The nanobody covered a patch of strands and adjoining loops on a DUF4352 domain-containing protein from Micromonospora, a surface that mixed hydrophobic, polar and charged side chains. Nothing was measured: all structures and effects on binding came from a predictive model.

Target: MLKKLALIAVTAAFLAGCGSTPDGGTAAQPEGKTDLSASRVKDYASLVELRAESTAVVRGTVESSTKDKLNNLPVTISKVRVQKVLWGKVPSDVLAVQQVGDETMKLHDTGAILGKDREYVLFVKPFQLAPGKDTGRWLITGDQGTFARSSDGATFEFAGAGNPPELPRTLRTTVVESGALLN

Starting nanobody: QVQLVESGGGLAQAGGSLRLSCAASGRIPSTYIAAWFRQPPGKEREFVAAGTWSGGSTYYADSVKGRFTISRDNAKNTVYLQMNSLKPEDTAVYYCAAFSARTFSGSKKDNYWGQGTQVTVSS

Predicted structure:
């Protein structure tokens, strides 16, 4: 499926404090005669905005996960082995990624909890209890920065929250590995 | 710019009911989680209930399951917490929050929080 695409500002508004939440809707669908050049610029702009809210973008594989609680709210901590840093910097080749929930907390339209032995492209930022108070854990930016590698390995498929029209549903693995994804 | 405002707190007898409201002053993305937290006297803030801002799925802390119900009125952009069979242990300041689903951090930058409303349950 190819379509996509919606407004960049959607990503900024998810994180609060970055500006207004745009209507994700344009009344017009980008069907029929879509300028290929304009479509690609739109997709990249959406990812660039998501990146701007992130500290790093990584490609990595989940080795294991554990359960924990934050204010009695269940969380899952996924141990992600970083195979490549696509943008930004991380302090280690293993990241502890925290997500609200576990198998008993079923919330519709939320991002997928990362699966053991699955490979992802992740847009992440540090989890801090307060400014400058790092926990050593990481969060997926806007709960939308998750793309899971397809079974044939040719693509990474959107696995974040909702169905945001501004973000691409599919990233080609060749684009991810070339470094062109986030310029 | 978006504010969450709680209302409906007050004094109740054990076994009674209260309904809390959390009204949003602006647009919150439909994929956000609406959640209720509470802070009992002298204790840390604790999770109570959550549901998607769009409505549909819900999750409850064990201590309130079966007694409390989270719901949403889309027309009023408001999330509710119906609290039945109240116990003195439910005495707390109740906070409404909205956050991007899997990414709760407690930060004002990443989450919206209300100011809190006091609930007091006498025995």
């Amino acid at each position: 499926m190819l379509k996509k695409l919606a407004l960049i500002a959607v990503t900024a508004a998810f994180l609060a404090g970055c500006g207004s939440t745009p209507d994700g809707g344009t009344a017009a669908q980008p069907e029929g005669k879509t300028d290929l050049s304009a479509s690609r610029v739109k997709d990249y702009a959406s990812l660039v905005e998501l990146r701007a809210e992130s500290t790093a973008v990584v490609r990595g594989t989940v080795e294991s996960s554990t359960k924990d609680k934050l204010n009695n709210l269940p969380v899952t901590i996924s141990k992600v082995r970083v195979q490549k840093v696509l943008w930004g910097k991380v302090p280690s080749d293993v990241l502890a990624v925290q997500q609200v929930g576990d198998e008993t907390m079923k919330l519709h339209d939320t991002g997928a909890i990362l699966g053991k032995d699955r490979e992802y492209v992740l847009f992440v930022k540090p989890f801090q209890l307060a400014p400058g108070k790092d926990t050593g854990r990481w969060l997926i930016t806007g709960d939308q920065g998750t793309f899971a590698r397809s079974s044939d390995g040719a693509t990474f498929e959107f696995a974040g929250a909702g169905n945001p029209p501004e973000l691409p549903r599919t990233l080609r693995t060749t684009v991810v590995e070339s470094g062109a994804l986030l310029n | 710019q978006v504010q969450l405002v709680e209302s409906g707190g007050g004094l109740a007898q054990a076994g009674g009911s209260l309904r809390l409201s959390c009204a949003a002053s602006g647009r919150i993305p439909s994929t956000y989680i609406a959640a209720w937290f509470r802070q009992p006297p002298g204790k840390e803030r604790e999770f109570v209930a959550a549901g998607t801002w769009s409505g549909g799925s819900t999750y409850y802390a064990d201590s309130v399951k079966g007694r409390f119900t989270i719901s949403r009125d889309n027309a009023k952009n408001t999330v509710y917490l119906q609290m039945n069979s109240l116990k003195p242990e439910d005495t707390a300041v109740y906070y409404c929050a909205a956050f991007s689903a899997r990414t709760f951090s407690g930060s004002k930058k990443d989450n919206y929080w209300g100011q809190g409303t006091q609930v007091t349950v006498s025995s």

Numbering ran sequentially along each chain, without an antibody scheme. Each mutant was compared with the parent sequence, meaning the best nanobody up to that point.

## Thr52Ser + Asp110Gln

Thr52Ser + Asp110Gln, in CDR2 and CDR3, was predicted to destabilize binding. Position 52 still only grazed target Leu107 and His108, while neutral glutamine lost the aspartate's salt bridge to target Lys125. The pose shifted, and binder Phe104 left target Leu73. The missing charge was the likelier cause, although the pair was not separated.

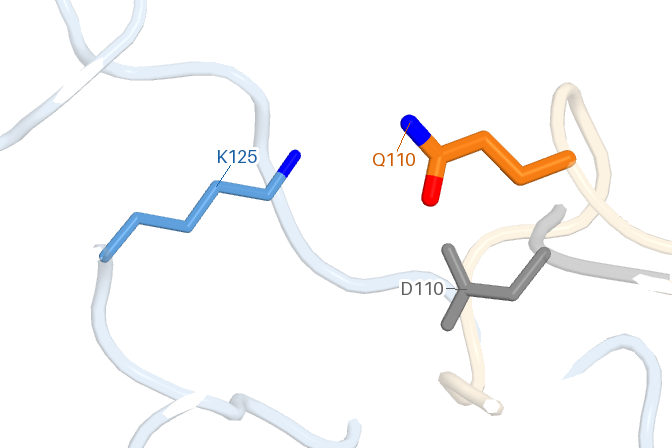
Asp110Gln near target Lys125, with the parent overlaid on the new pose (old side chain gray, new orange, target residues blue). Only one of the repeated predictions is pictured each time, with dashes for its possible hydrogen bonds; some don't hold up in repeat predictions, and the text doesn't count them.

## Gly56Ser

Gly56Ser left the nanobody's modelled grip about the same. The CDR2 glycine had no stable contact, and serine merely brushed target His108 and Asp109. This peripheral position seemed to accept a small side chain without benefiting, and the parent sequence was kept.

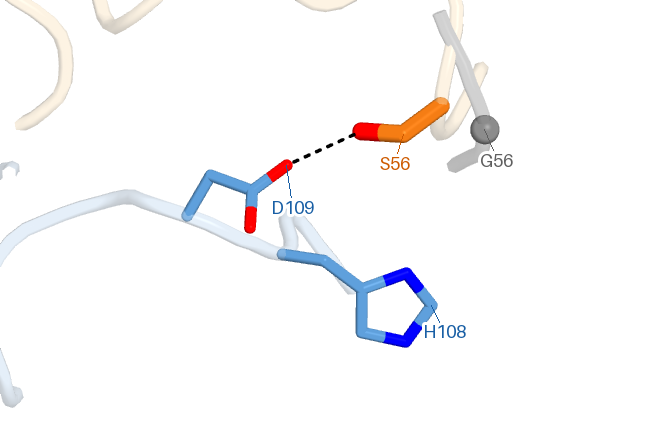
Gly56Ser beside target His108 and Asp109.

## Thr52Leu

With Thr52Leu, the nanobody was expected to bind far less readily. Threonine had made only slight contact with target Leu107 and His108, yet the leucine mutant had no reliable pose. There was probably too little room for a longer side chain.

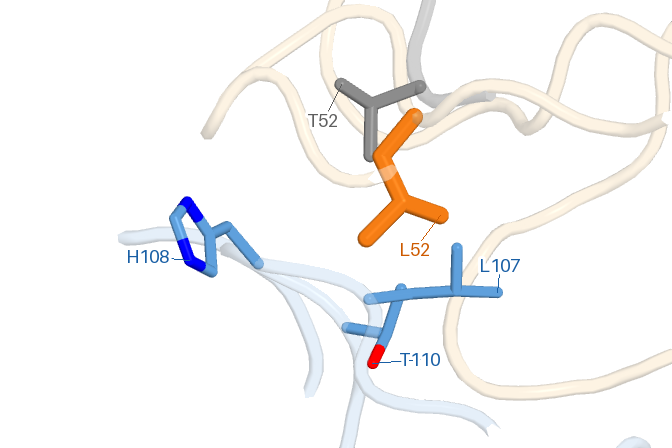
Thr52Leu overlaid on the parent pose, near target Leu107, His108 and Thr110.

## Tyr59Val

The CDR2 mutation Tyr59Val was strongly destabilizing in the prediction. Tyrosine had rested against target Pro74 and Met105, and with valine the complex could not be modelled convincingly. A short, branched side chain presumably could not replace the broad ring against these nonpolar partners.

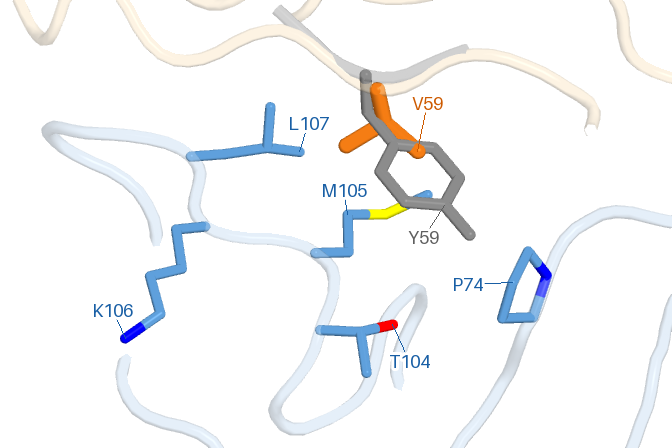
Tyr59Val overlaid on the parent pose, near target Pro74 and Met105.

## Arg102Trp

Arg102Trp made the modelled nanobody stick much less tightly. This CDR3 arginine had nestled against target Gln99, Thr110, Gly111, Ile113 and Asp143, hydrogen bonding to Thr110 and the backbones of Val100 and Gly111. Tryptophan gave no dependable pose, probably because its rigid rings could not reproduce that network.

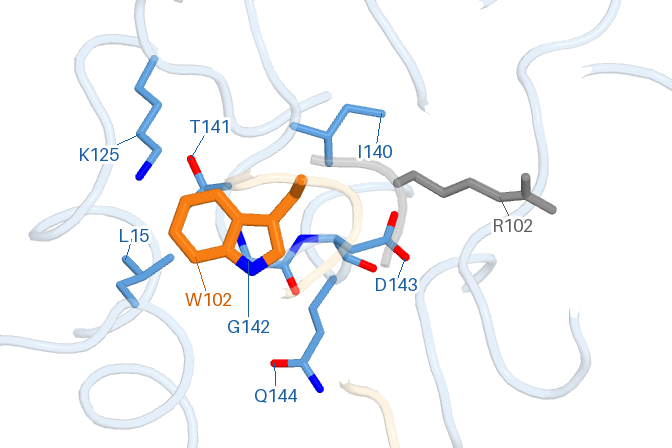
Arg102Trp overlaid on the parent pose, near target Ile140, Gly142 and Asp143.

## Arg102Lys

The Arg102Lys mutant was predicted to bind much less readily. Lysine kept the positive charge, but again no trustworthy pose emerged. The site appeared to need arginine's flat guanidinium group, which can donate hydrogen bonds in several directions at once.

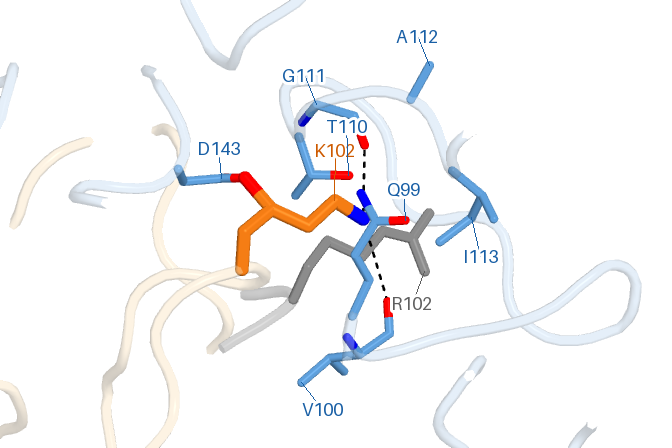
Arg102Lys with target Gln99, Val100, Thr110 and Gly111.

## Ile33Trp

In CDR1, Ile33Trp destabilized the computed complex. Both residues lay against target Leu107, but with tryptophan the pose moved and binder Arg102 lost contact with target Gln99. The extra bulk may have displaced the nanobody without finding another partner.

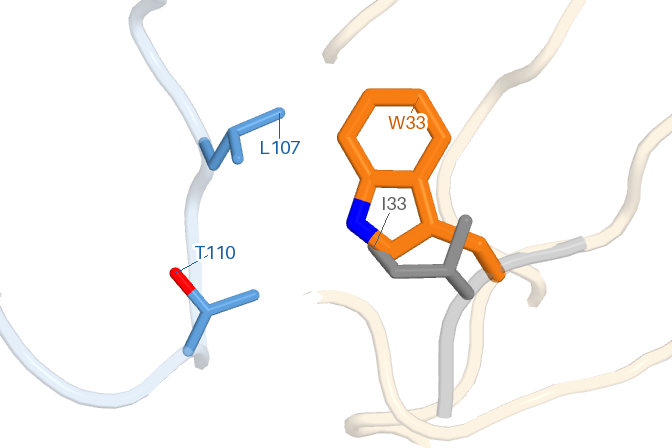
Ile33Trp near target Leu107 and Thr110.

## Ser100Ala

Ser100Ala, in CDR3, tightened predicted binding and became part of the parent sequence. Alanine gave up serine's hydrogen bond to the backbone of target Gly142 but stayed against that residue. As the pose adjusted, binder Thr52 settled onto target His108. A close methyl contact apparently suited this spot better than a hydroxyl.

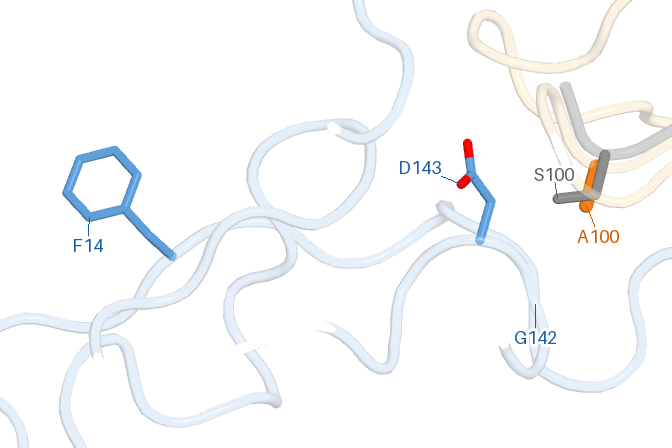
Ser100Ala near target Gly142 and Asp143.

## Tyr112Phe

Carrying Tyr112Phe in CDR3, the nanobody was expected to bind about as before. Tyrosine had leaned on target Lys4, whereas phenylalanine found no lasting partner, and binder Thr52 eased off target His108. Neither contact seemed to matter much, and the mutation was not retained.

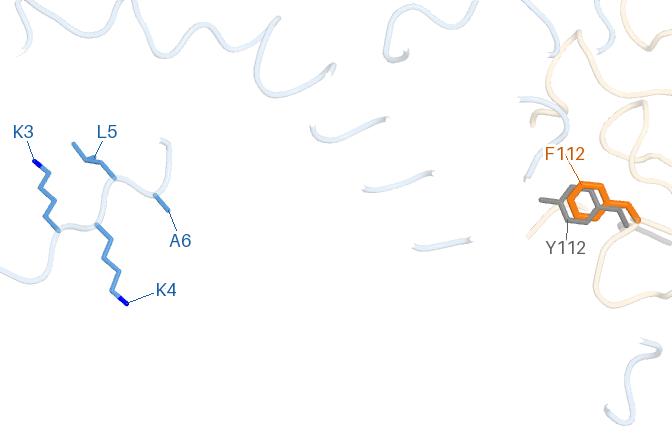
Tyr112Phe near target Lys3, Lys4 and Leu5.

## Asp110Lys

Asp110Lys was computed to be severely destabilizing. It reversed the charge that had paired with target Lys125, and the mutant could not be placed with confidence. Losing the attraction and bringing like charges together probably both contributed.

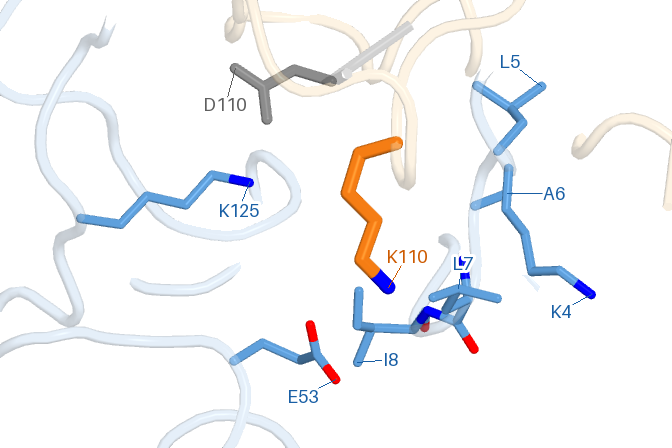
Asp110Lys overlaid on the parent pose, near target Lys125.

## Phe99Leu

Phe99Leu, in CDR3, greatly loosened the nanobody's predicted hold. Phenylalanine had only skimmed target Leu73 and Val100, and leucine reached just Leu73. Farther away, binder Phe37 left target Asn71, and binder Thr52 and Ser57 stopped packing against target His108. The light direct contacts did not explain so large an effect; the ring may have supported the loop's shape.

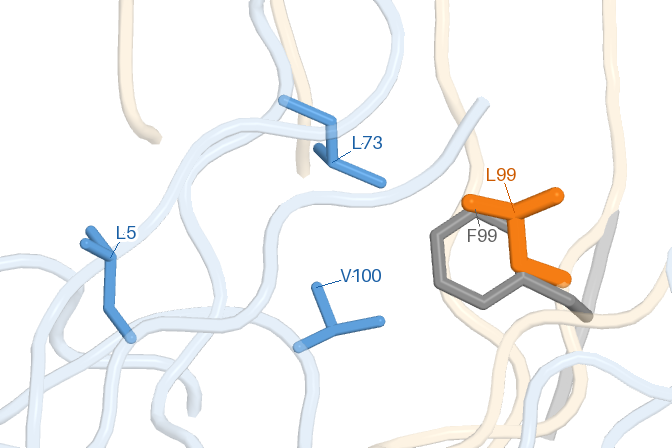
Phe99Leu near target Leu73 and Val100.

## Ser57Thr

With Ser57Thr in CDR2, the modelled nanobody bound less readily. Serine had sat against target Leu107 and His108 and hydrogen bonded to the His108 backbone. Threonine moved both its packing and its backbone bond to target Lys106, suggesting that the added methyl did not fit the original niche.

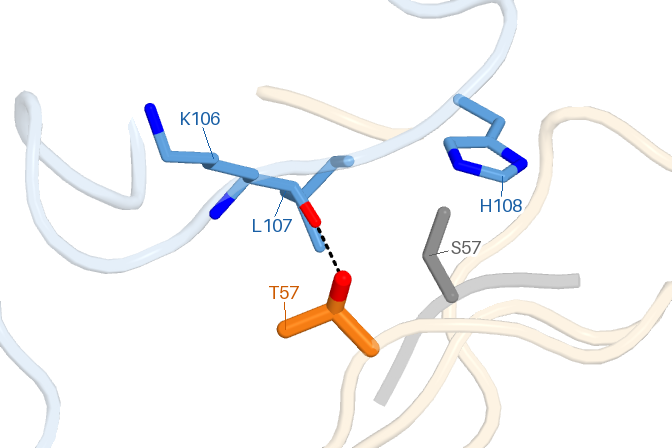
Ser57Thr beside target Lys106, Leu107 and His108.

## Ala101Ser + Thr103Ser

The CDR3 pair Ala101Ser + Thr103Ser was predicted to stabilize binding and was carried forward. Both original residues had packed against target Asp143. Binder Ser101 kept alanine's contact with target Thr110 and formed hydrogen bonds to Asp143 and the Gly111 backbone, while binder Ser103 bonded to the backbone of target Ile140. These bonds plausibly outweighed the packing lost between binder Arg102 and target Thr110 and between binder Thr52 and target His108. Neither mutation was tested alone.

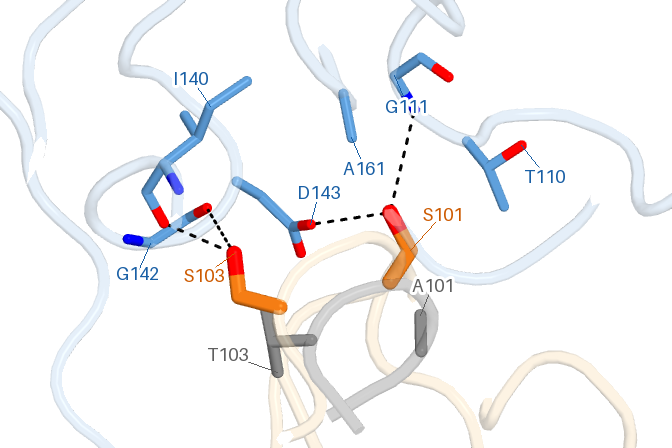
Ala101Ser + Thr103Ser with target Thr110, Gly111, Ile140 and Asp143.

## Thr31Ser

Thr31Ser, in CDR1, made the nanobody stick more tightly in the model and joined the parent sequence. Like threonine in the parent, serine hydrogen bonded to target Asp143 and touched target Ala161. The pose shifted, but these unchanged contacts offered no explanation for the gain.

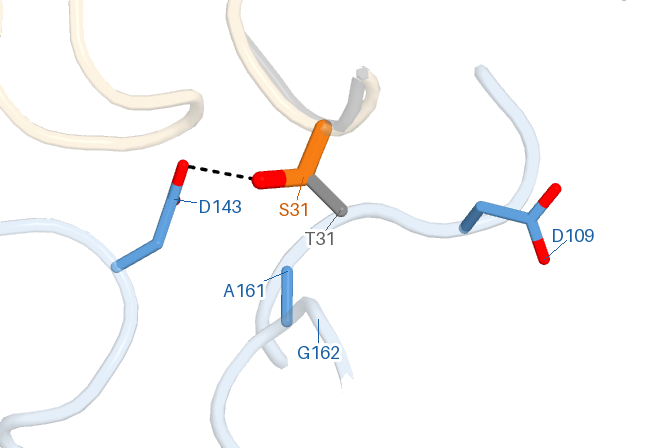
Thr31Ser near target Asp143 and Ala161, with the parent overlaid on the new pose.

## Asp110Asn

The Asp110Asn mutant was expected to bind far less readily. Asparagine is close to aspartate in shape but uncharged, and the salt bridge to target Lys125 dwindled to a faint contact. Hydrogen bonds around target Asp143 also rearranged, with binder Ser31 losing its bond. Together with the glutamine and lysine mutants, this pointed to a need for negative charge.

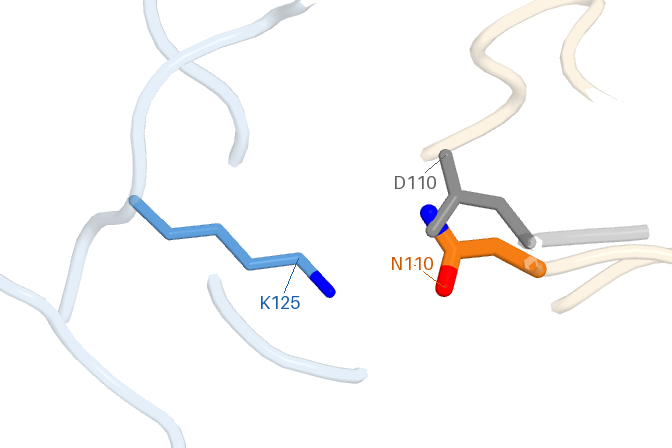
Asp110Asn near target Lys125, with the parent overlaid on the new pose.

## Ala100Ser

The reversion Ala100Ser sharply destabilized the predicted complex. Alanine had fitted against target Gly142, whereas serine hardly reached Gly142 or Asp143 and did not recover its earlier hydrogen bond. Binder Ser31 also slipped off target Ala161. Alanine was thus favored both before and after the neighboring mutations.

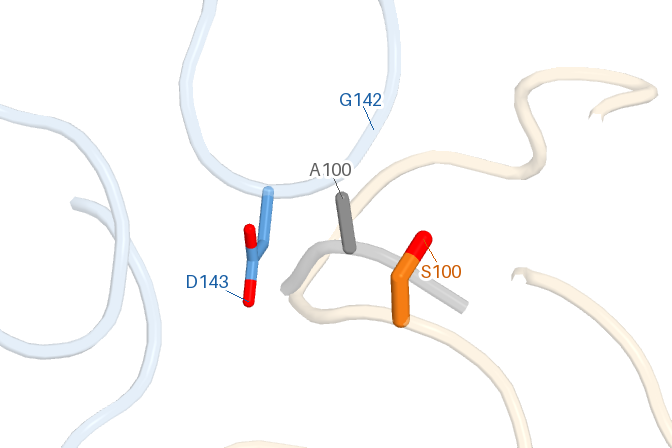
Ala100Ser near target Gly142 and Asp143.

## Phe104Ile

Phe104Ile, in CDR3, left the modelled nanobody far less tightly attached. Phenylalanine had covered target Leu70, Leu73 and Val100, with its backbone hydrogen bonded to target Gln98. Of these, isoleucine kept only Val100, probably being too small to span the hydrophobic patch. Binder Phe37 and Ser105 also lost their packing, and a new salt bridge from binder Lys109 to target Glu53 did not compensate.

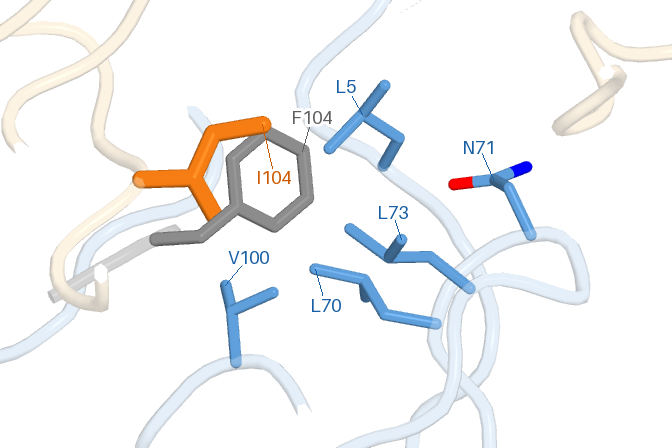
Phe104Ile near target Leu70, Leu73 and Val100.

## What the predictions favored

The best design carried Thr31Ser + Ser100Ala + Ala101Ser + Thr103Ser. It was predicted to bind far better than the starting nanobody, with a confidently modelled interface.

Final nanobody: QVQLVESGGGLAQAGGSLRLSCAASGRIPSSYIAAWFRQPPGKEREFVAAGTWSGGSTYYADSVKGRFTISRDNAKNTVYLQMNSLKPEDTAVYYCAAFASRSFSGSKKDNYWGQGTQVTVSS

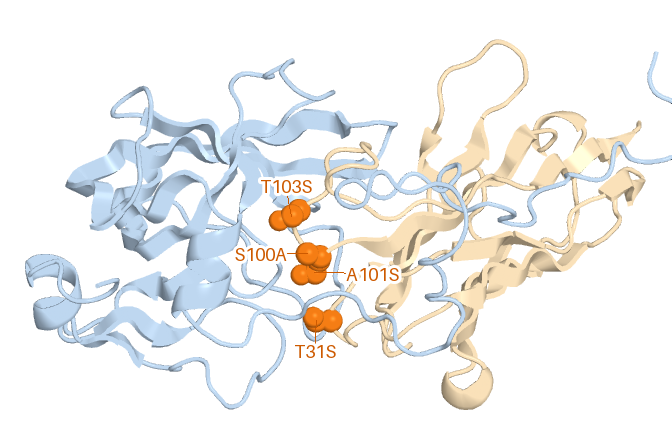
The final complex, with the target pale blue, the nanobody pale orange and the mutated side chains as orange spheres.

CDR3 carried the core of the interface. The predictions favored binder Arg102 for hydrogen bonding around target Val100, Thr110 and Gly111, and the negative charge of binder Asp110 opposite target Lys125. They also favored aromatic rings on the binder: Phe104 over target Leu70, Leu73 and Val100, Phe99 nearby, and Tyr59 against target Pro74 and Met105.

Around the target loop containing Gly142 and Asp143, small side chains did best, with alanine at binder position 100 and serine at 31 and, as a pair, at 101 and 103. Binder Ile33 and Ser57 suited target Leu107 and His108, while binder positions 56 and 112 tolerated the modest mutations tried.

The predictions argued against added bulk at binder positions 33, 52 and 57, aliphatic replacements for the rings at 59, 99 and 104, a hydroxyl at 100, loss of the negative charge at 110, and replacing Arg102, even with lysine.